# Substitutions in a nanobody against a Nocardia DUF7668 protein

An arginine projects from a strand of the target, a DUF7668 domain-containing protein from Nocardia. Its side chain offers a binder both a positive charge to pair with and a long stem to lie against.

Target sequence: MKSNMPGYGQFPVKDELQRPVAGVWRPVLQSVVRALACGDYQLIGEIDSVEPISDTVAAHIRGNIDSYGATLVELPDQTWETSCTMWRGGQSWLALVDLWTAEEGRSDLCLEVDICETDVGFRFEIHMVYTP

Starting nanobody (VHH): QVQLVESGGGLVRTGGSLRLSCAASGSIPPGSFMKWYRQAPGLQREWIATIDNGGEPFYASSVEGRFTGSRENEETVYLYLNNLEPEDTAVYYCEVTDRRRRKIYWGQGTQVTVSS

Predicted structure:
């Protein structure tokens, strides 16, 4: 969804509405999905601003992608047309990022990320990959 | 409309254990996962666990190995807090995300205080 309004799409919004994923978050989310698409479910390559992924979360992500049975790919720009963000109160948001596969294009898989504003930017915590 | 009520908080000594409960009133949307967060004084809310519809728990690194989540039924989940330390002192919240409608519901929280 394109917007010509200043500030739309680039920075997160604190309100009760469902919003697009903020532009400032997209490079980090793209890096996360690139790592997952390469089979790095624990983010061993480390991504700046992203919390370590626990063993149970990594196992959950691997299991859900494996049982889904398609090949995860890097996020195309089209994902931002359907992915969304919801403010949780305070300085945190939940981002729901639609994942893509080589076989389908847009898949039923969704990446769920908790994002928190800090003094120096944002911190990202990967919760799960799942099908709704 | 979903309402969430946490309970089971209290004062315990270091090394102690508690069981927290989260009960939903109203219809939980299909496909919803129930989550636990906590907020210590002066800090932002911290995600600690998710329990999926099948009852499988997933944990943040900070609590993995000490906390255990479980699901009793579609409306009730537990969080077992073991080997508690003063750093675990916080208000503990239950959260449900309706992924189809993309909406978040929060409980009011239950206080856990760990004394030395």

All structures and effects on binding here are computed by prediction, not measured. Residues are numbered sequentially along each chain, without an antibody numbering scheme.

The arginine is target R88, and in the starting model binder residues Y37, E95, I104 and W106 surround it. The binder's CDR2 lies along target helix residues T56, V57 and H60, while CDR3 crosses the strands bearing M86, L94 and Y130. This design is the first running best.

## Round 1: K35→H, F58→D and R99→Y

Bearing these substitutions, the binder is predicted to bind much less strongly. In the running best, K35 in CDR1 and R99 in CDR3 form salt bridges with target E112, and F58 in CDR2 rests on the helix. The variant gives up both positive charges and that phenyl ring. It cannot be placed reliably on the target, so its own contacts are unknown.

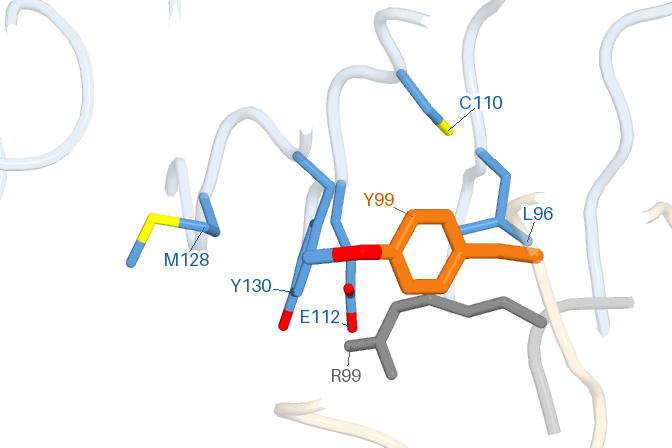
R99→Y, with the old side chain in gray, the new one in orange and target residues including E112 and Y130 in blue. In every panel, a dashed line is a polar contact in that particular model; the text follows the consensus of the predictions, so the two can differ.

## Round 2: F58→E and Y59→T

If F58→E and Y59→T are made, binding is predicted to be far poorer. Binder F58 covers target T56, V57 and H60, while the backbone of Y59 hydrogen-bonds to target S54 and T56. A carboxylate may be a poor cover for this partly nonpolar patch, but the variant has no dependable pose in which to check.

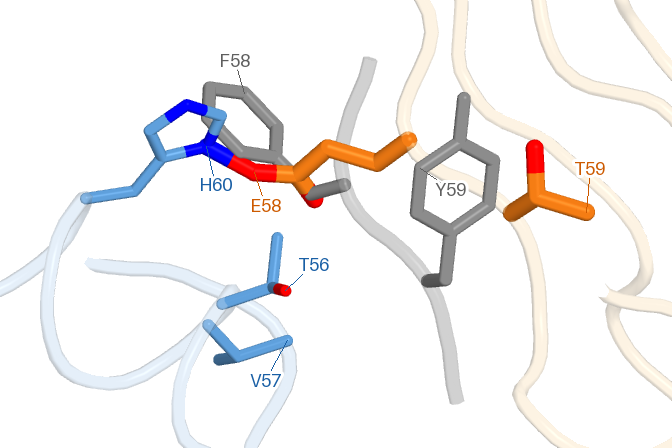
F58→E and Y59→T beside target T56, V57 and H60.

## Round 3: E95→L and K103→Y

As for E95→L and K103→Y in CDR3, the binder ends up with much worse predicted binding. E95 forms a salt bridge with target R88, whereas K103 only grazes target M86. Losing the bridge is the likelier cause, although the changes come together and the variant's placement is uncertain.

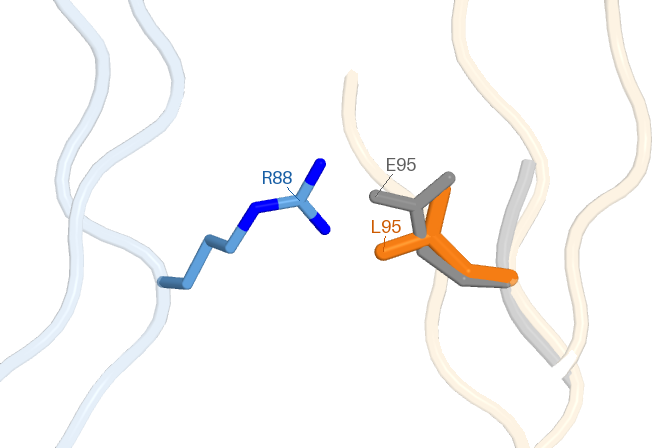
E95→L near target R88, with the variant laid onto the earlier design's pose.

## Round 4: T50→D

With T50→D, the binder is expected to bind less strongly. T50 in CDR2 sits against target M128, and no convincing pose emerges with aspartate. Burying a charge beside methionine probably costs hydration without supplying a partner in return.

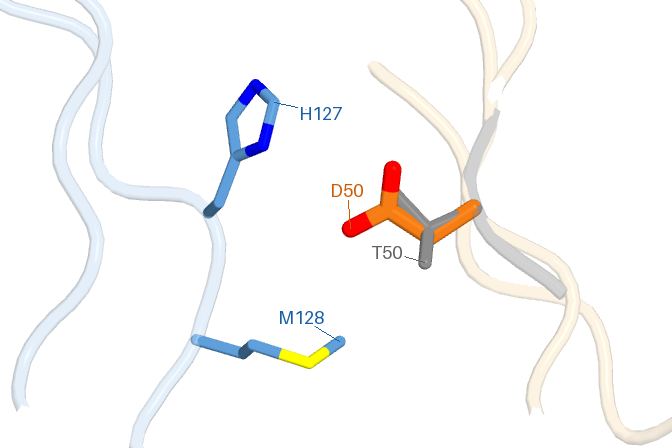
T50→D beside target H127 and M128.

## Round 5: F58→Y and I104→E

If F58→Y and I104→E are made, computed binding is far poorer. The first adds a hydroxyl to the ring on the target helix. The second puts a charge where CDR3 meets target M86, R88 and L94. Those largely nonpolar surroundings may disfavor glutamate despite the nearby arginine, but the pose is unresolved and neither change is isolated.

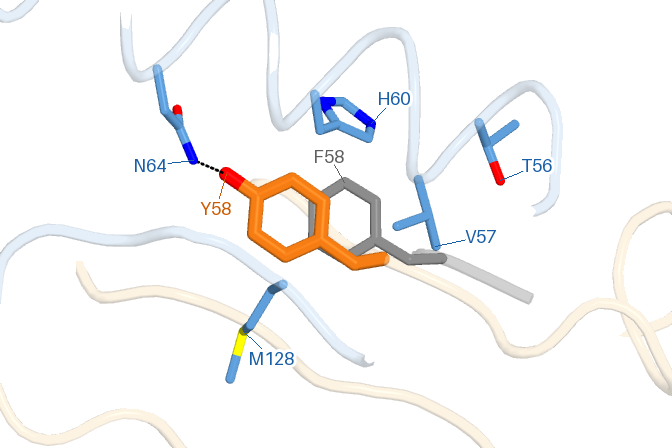
F58→Y among target T56, V57, H60, N64 and M128.

## Round 6: K35→L and F58→H

Carrying K35→L and F58→H, the binder is modelled as binding much less strongly. Leucine cannot reproduce the lysine's salt bridge to target E112, and histidine offers the helix a smaller, more polar ring. Either could matter, and the variant yields no trustworthy contacts.

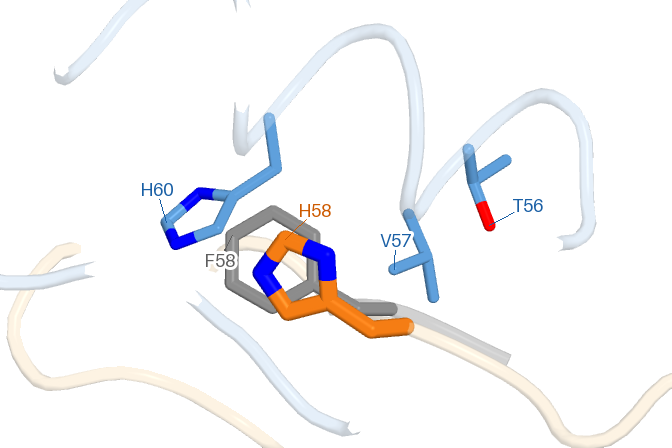
F58→H beside target T56, V57 and H60.

## Round 7: E95→K

With E95→K alone, the binder is predicted to bind far less strongly. The salt-bridge partner of target R88 becomes a like charge, and the binder no longer settles into a clear pose. Together with round 3, this suggests that R88 needs an acidic partner here.

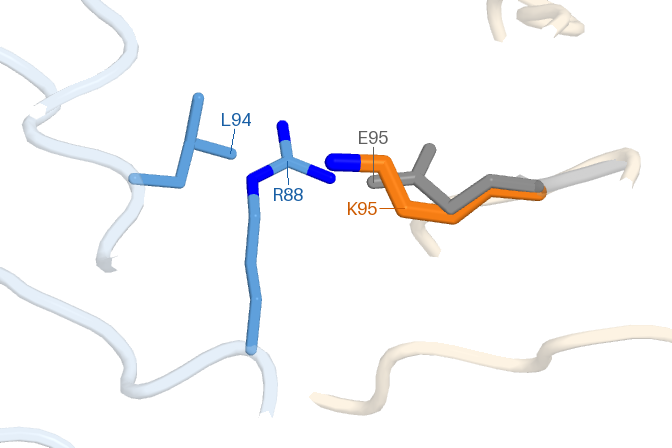
E95→K near target R88 and L94, with the variant superimposed on the earlier design's pose.

## Round 8: K35→F, F58→S and Y59→F

If these substitutions are made, binding is expected to be much poorer. Binder position 35 loses the charge that pairs with target E112, position 58 loses most of the bulk that covers the helix, and position 59 loses a hydroxyl. The modelled complex is too uncertain to show which loss matters most.

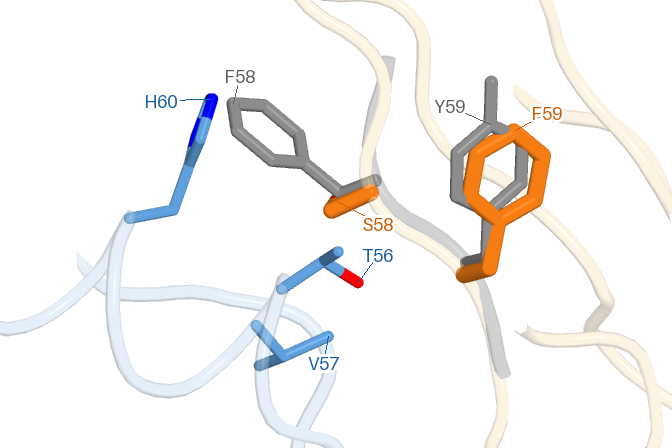
F58→S and Y59→F beside target T56, V57 and H60.

## Round 9: F33→A and T50→L

As for F33→A and T50→L, the binder ends up binding worse in the prediction. F33 in CDR1 lies against target M128 and Y130, and T50 also meets M128. Alanine may leave a gap, or leucine may crowd the methionine, but no reliable pose distinguishes these possibilities.

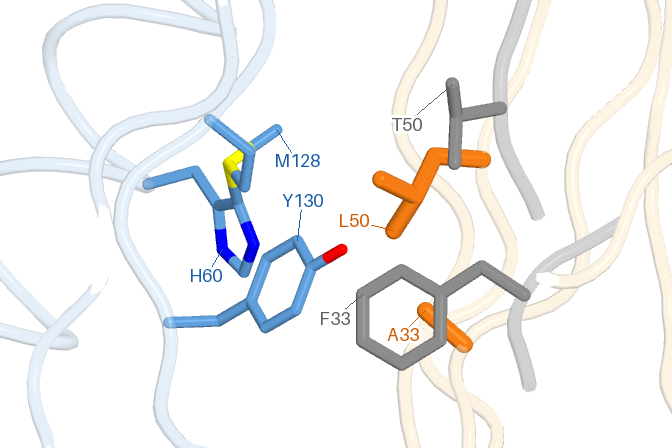
F33→A and T50→L near target H60, M128 and Y130.

## Round 10: Y59→N

Bearing Y59→N, the binder has about the same predicted binding strength. Asparagine loses the tyrosine's packing against target T56 but keeps the backbone hydrogen bonds to S54 and T56. Binder E64 also gains contacts with target S54 and D55. The ring appears dispensable, but with no clear gain the starting design remains the running best.

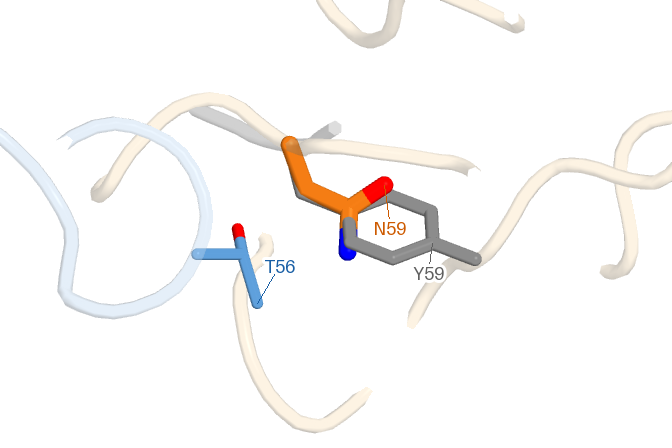
Y59→N beside target T56.

## Round 11: T50→R, R101→G and I104→M

If these substitutions are made, predicted binding is far poorer. A long, charged residue replaces the threonine against target M128. Glycine may loosen the CDR3 backbone that hydrogen-bonds to target Q18, and methionine changes the shape presented to M86, R88 and L94. The variant's position is uncertain, so the cause stays open.

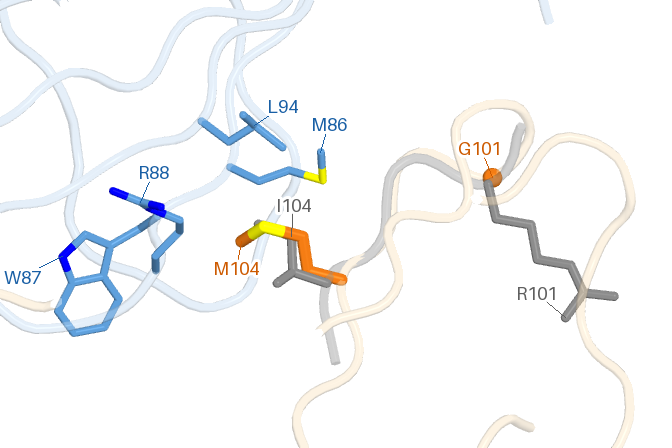
I104→M and R101→G, with target M86, W87, R88 and L94.

## Round 12: F58→L

As for F58→L, the binder ends up with better predicted binding. Leucine touches target H60 and M128, where phenylalanine covered T56, V57 and H60. Elsewhere, binder Y37 loses its hydrogen bond to target D114, and binder I104 leaves target L94, so the contacts alone do not explain the gain.

Every earlier replacement at 58 is more polar and comes with other substitutions. A preference for a compact nonpolar side chain is therefore plausible but unproven. F58→L is carried forward.

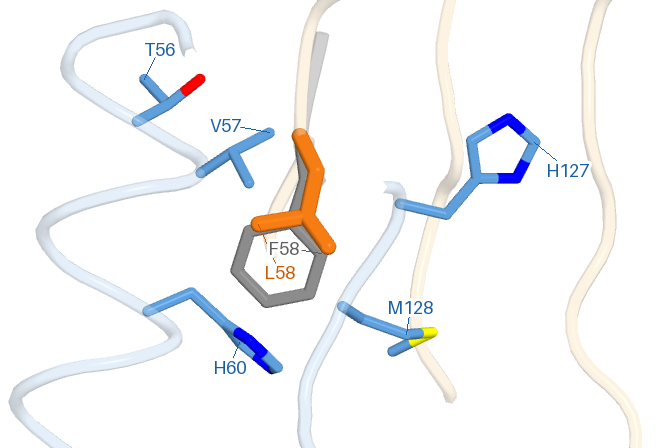
F58→L among target T56, V57, H60, H127 and M128.

## Round 13: T97→L and R99→L

Bearing T97→L and R99→L in CDR3, the binder is predicted to bind much more strongly. In the running best, T97 touches target L94, while R99 rests on target L96 and no longer shows its starting salt bridge. Both new leucines lie against target L96 and Y130, suggesting that this strand surface favors nonpolar cover.

Binder R102 gains a salt bridge to target D98 and a backbone hydrogen bond to Q18, and binder Y37 regains its bond to D114. Meanwhile, binder Y59 loses its backbone bonds and W47 parts from target E125. The pair shares the credit, and both substitutions enter the running best.

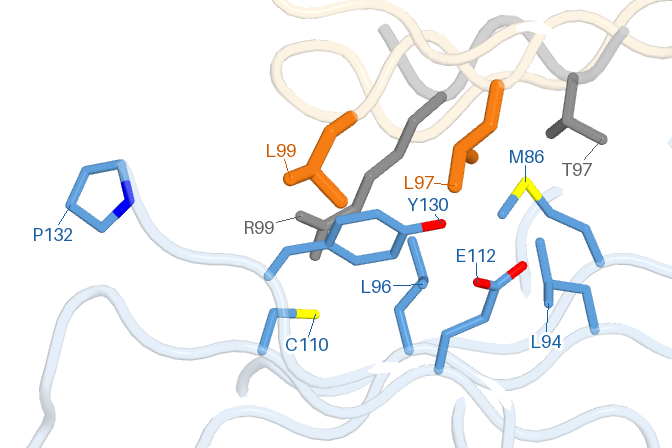
T97→L and R99→L among target residues including L94, L96 and Y130.

## Round 14: L99→F, R101→I and K103→G

If these substitutions are made, binding is expected to be far poorer. F99 meets target Y130 and P132 in place of L96 and Y130, and binder L97 loses contact with Y130. Positions 101 and 103 only brush the target before and after. The larger ring may disturb the packing, or the other changes may alter the loop. The running best stands.

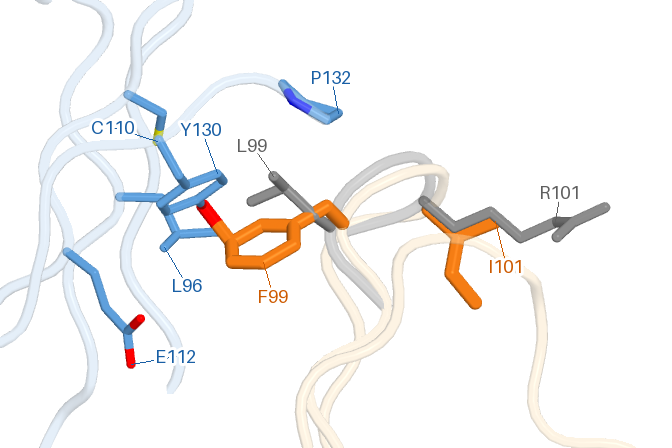
L99→F and R101→I, with target residues including L96, Y130 and P132.

## Round 15: F33→N, D52→L and I104→L

As for F33→N, D52→L and I104→L, the binder ends up with better computed binding. N33 gives up most of the phenylalanine's contact with target Y130. L52 in CDR2 reaches target H60, where aspartate had no steady contact, and L104 stays on target R88 while exchanging M86 for L94.

Binder K35 and E56 gain hydrogen bonds to target H127 and H60, respectively, and binder L97 loses target Y130 but gains E112. Fuller coverage of H60 may contribute, though no substitution is tested alone. All three are carried forward.

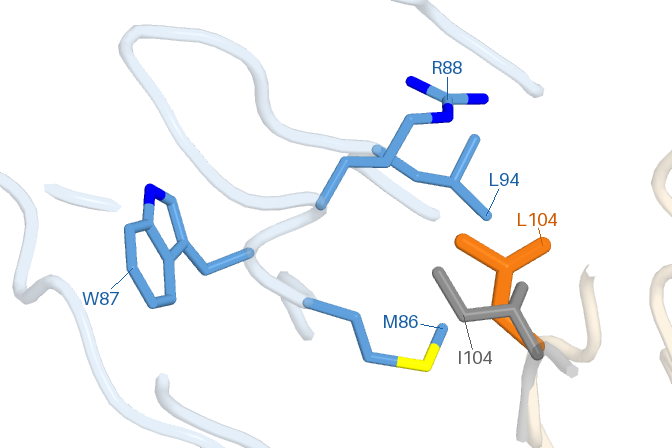
I104→L beside target M86, W87, R88 and L94.

## Round 16: L52→I and L97→M

Bearing L52→I and L97→M, the binder is predicted to bind less strongly. Position 52 shifts from target H60 to M128, and binder E56 loses its hydrogen bond to H60. M97 keeps target L94 and L96 but trades E112 for M86, while binder L99 and Q44 lose their packing against target L96 and Q91, respectively.

Renewed contacts from binder W47 and Y59 apparently do not compensate. Both substitutions remain nonpolar, so side-chain shape probably matters here. Neither is kept.

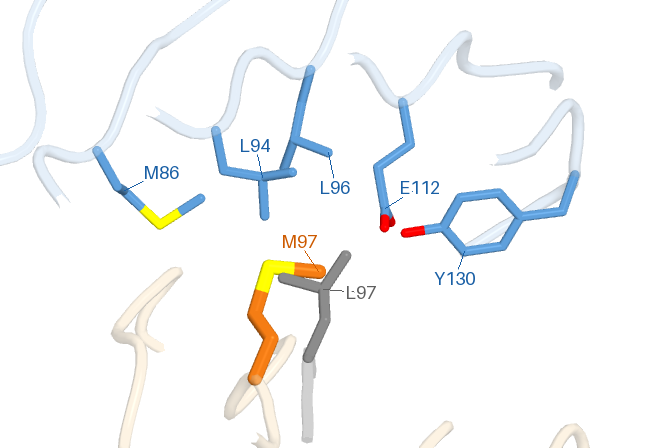
L97→M among target M86, L94, L96, E112 and Y130.

## The resulting design

The overall best is the design from round 15, carrying F33→N, D52→L, F58→L, T97→L, R99→L and I104→L. It is predicted to bind far better than the start, with a confidently modelled interface.

Final sequence: QVQLVESGGGLVRTGGSLRLSCAASGSIPPGSNMKWYRQAPGLQREWIATILNGGEPLYASSVEGRFTGSRENEETVYLYLNNLEPEDTAVYYCEVLDLRRRKLYWGQGTQVTVSS

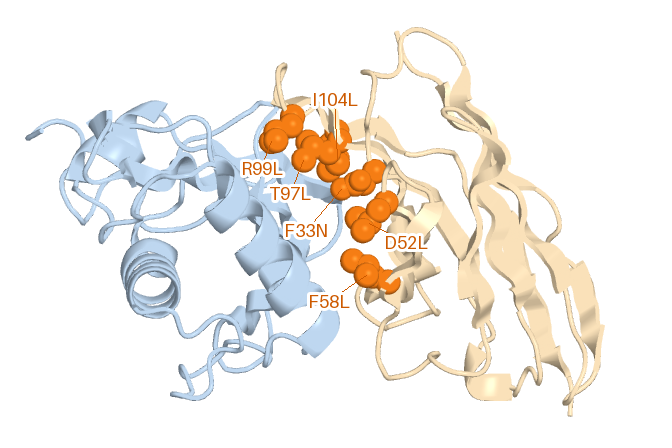
The whole final complex, with the target in pale blue, the binder in pale orange and side chains that differ from the start as orange spheres.

## What the predictions favor

The predictions favor keeping the charge pairs: binder E95 with target R88, K35 with E112, and R102 with D98. Only E95 is tested alone, and R102 is never varied. The binder's framework aromatics, also unvaried, support the interface, with Y37 and W106 against target R88 and W47 against E125 and H127.

Around these pairs, the target appears to prefer leucine-sized nonpolar side chains. Binder positions 97, 99 and 104 cover the strand surface around target L94, L96 and Y130, while 52 and 58 meet the helix at H60 and T56. Position 33 need not be aromatic in this combination.

The clearest things to avoid are a positive charge at binder position 95 and an acid at 50, where the small, neutral threonine is retained. Combined substitutions argue more tentatively against removing K35, putting polar residues at 58 or an acid at 104, and exchanging the leucines at 52, 97 and 99 for bulkier or differently shaped side chains.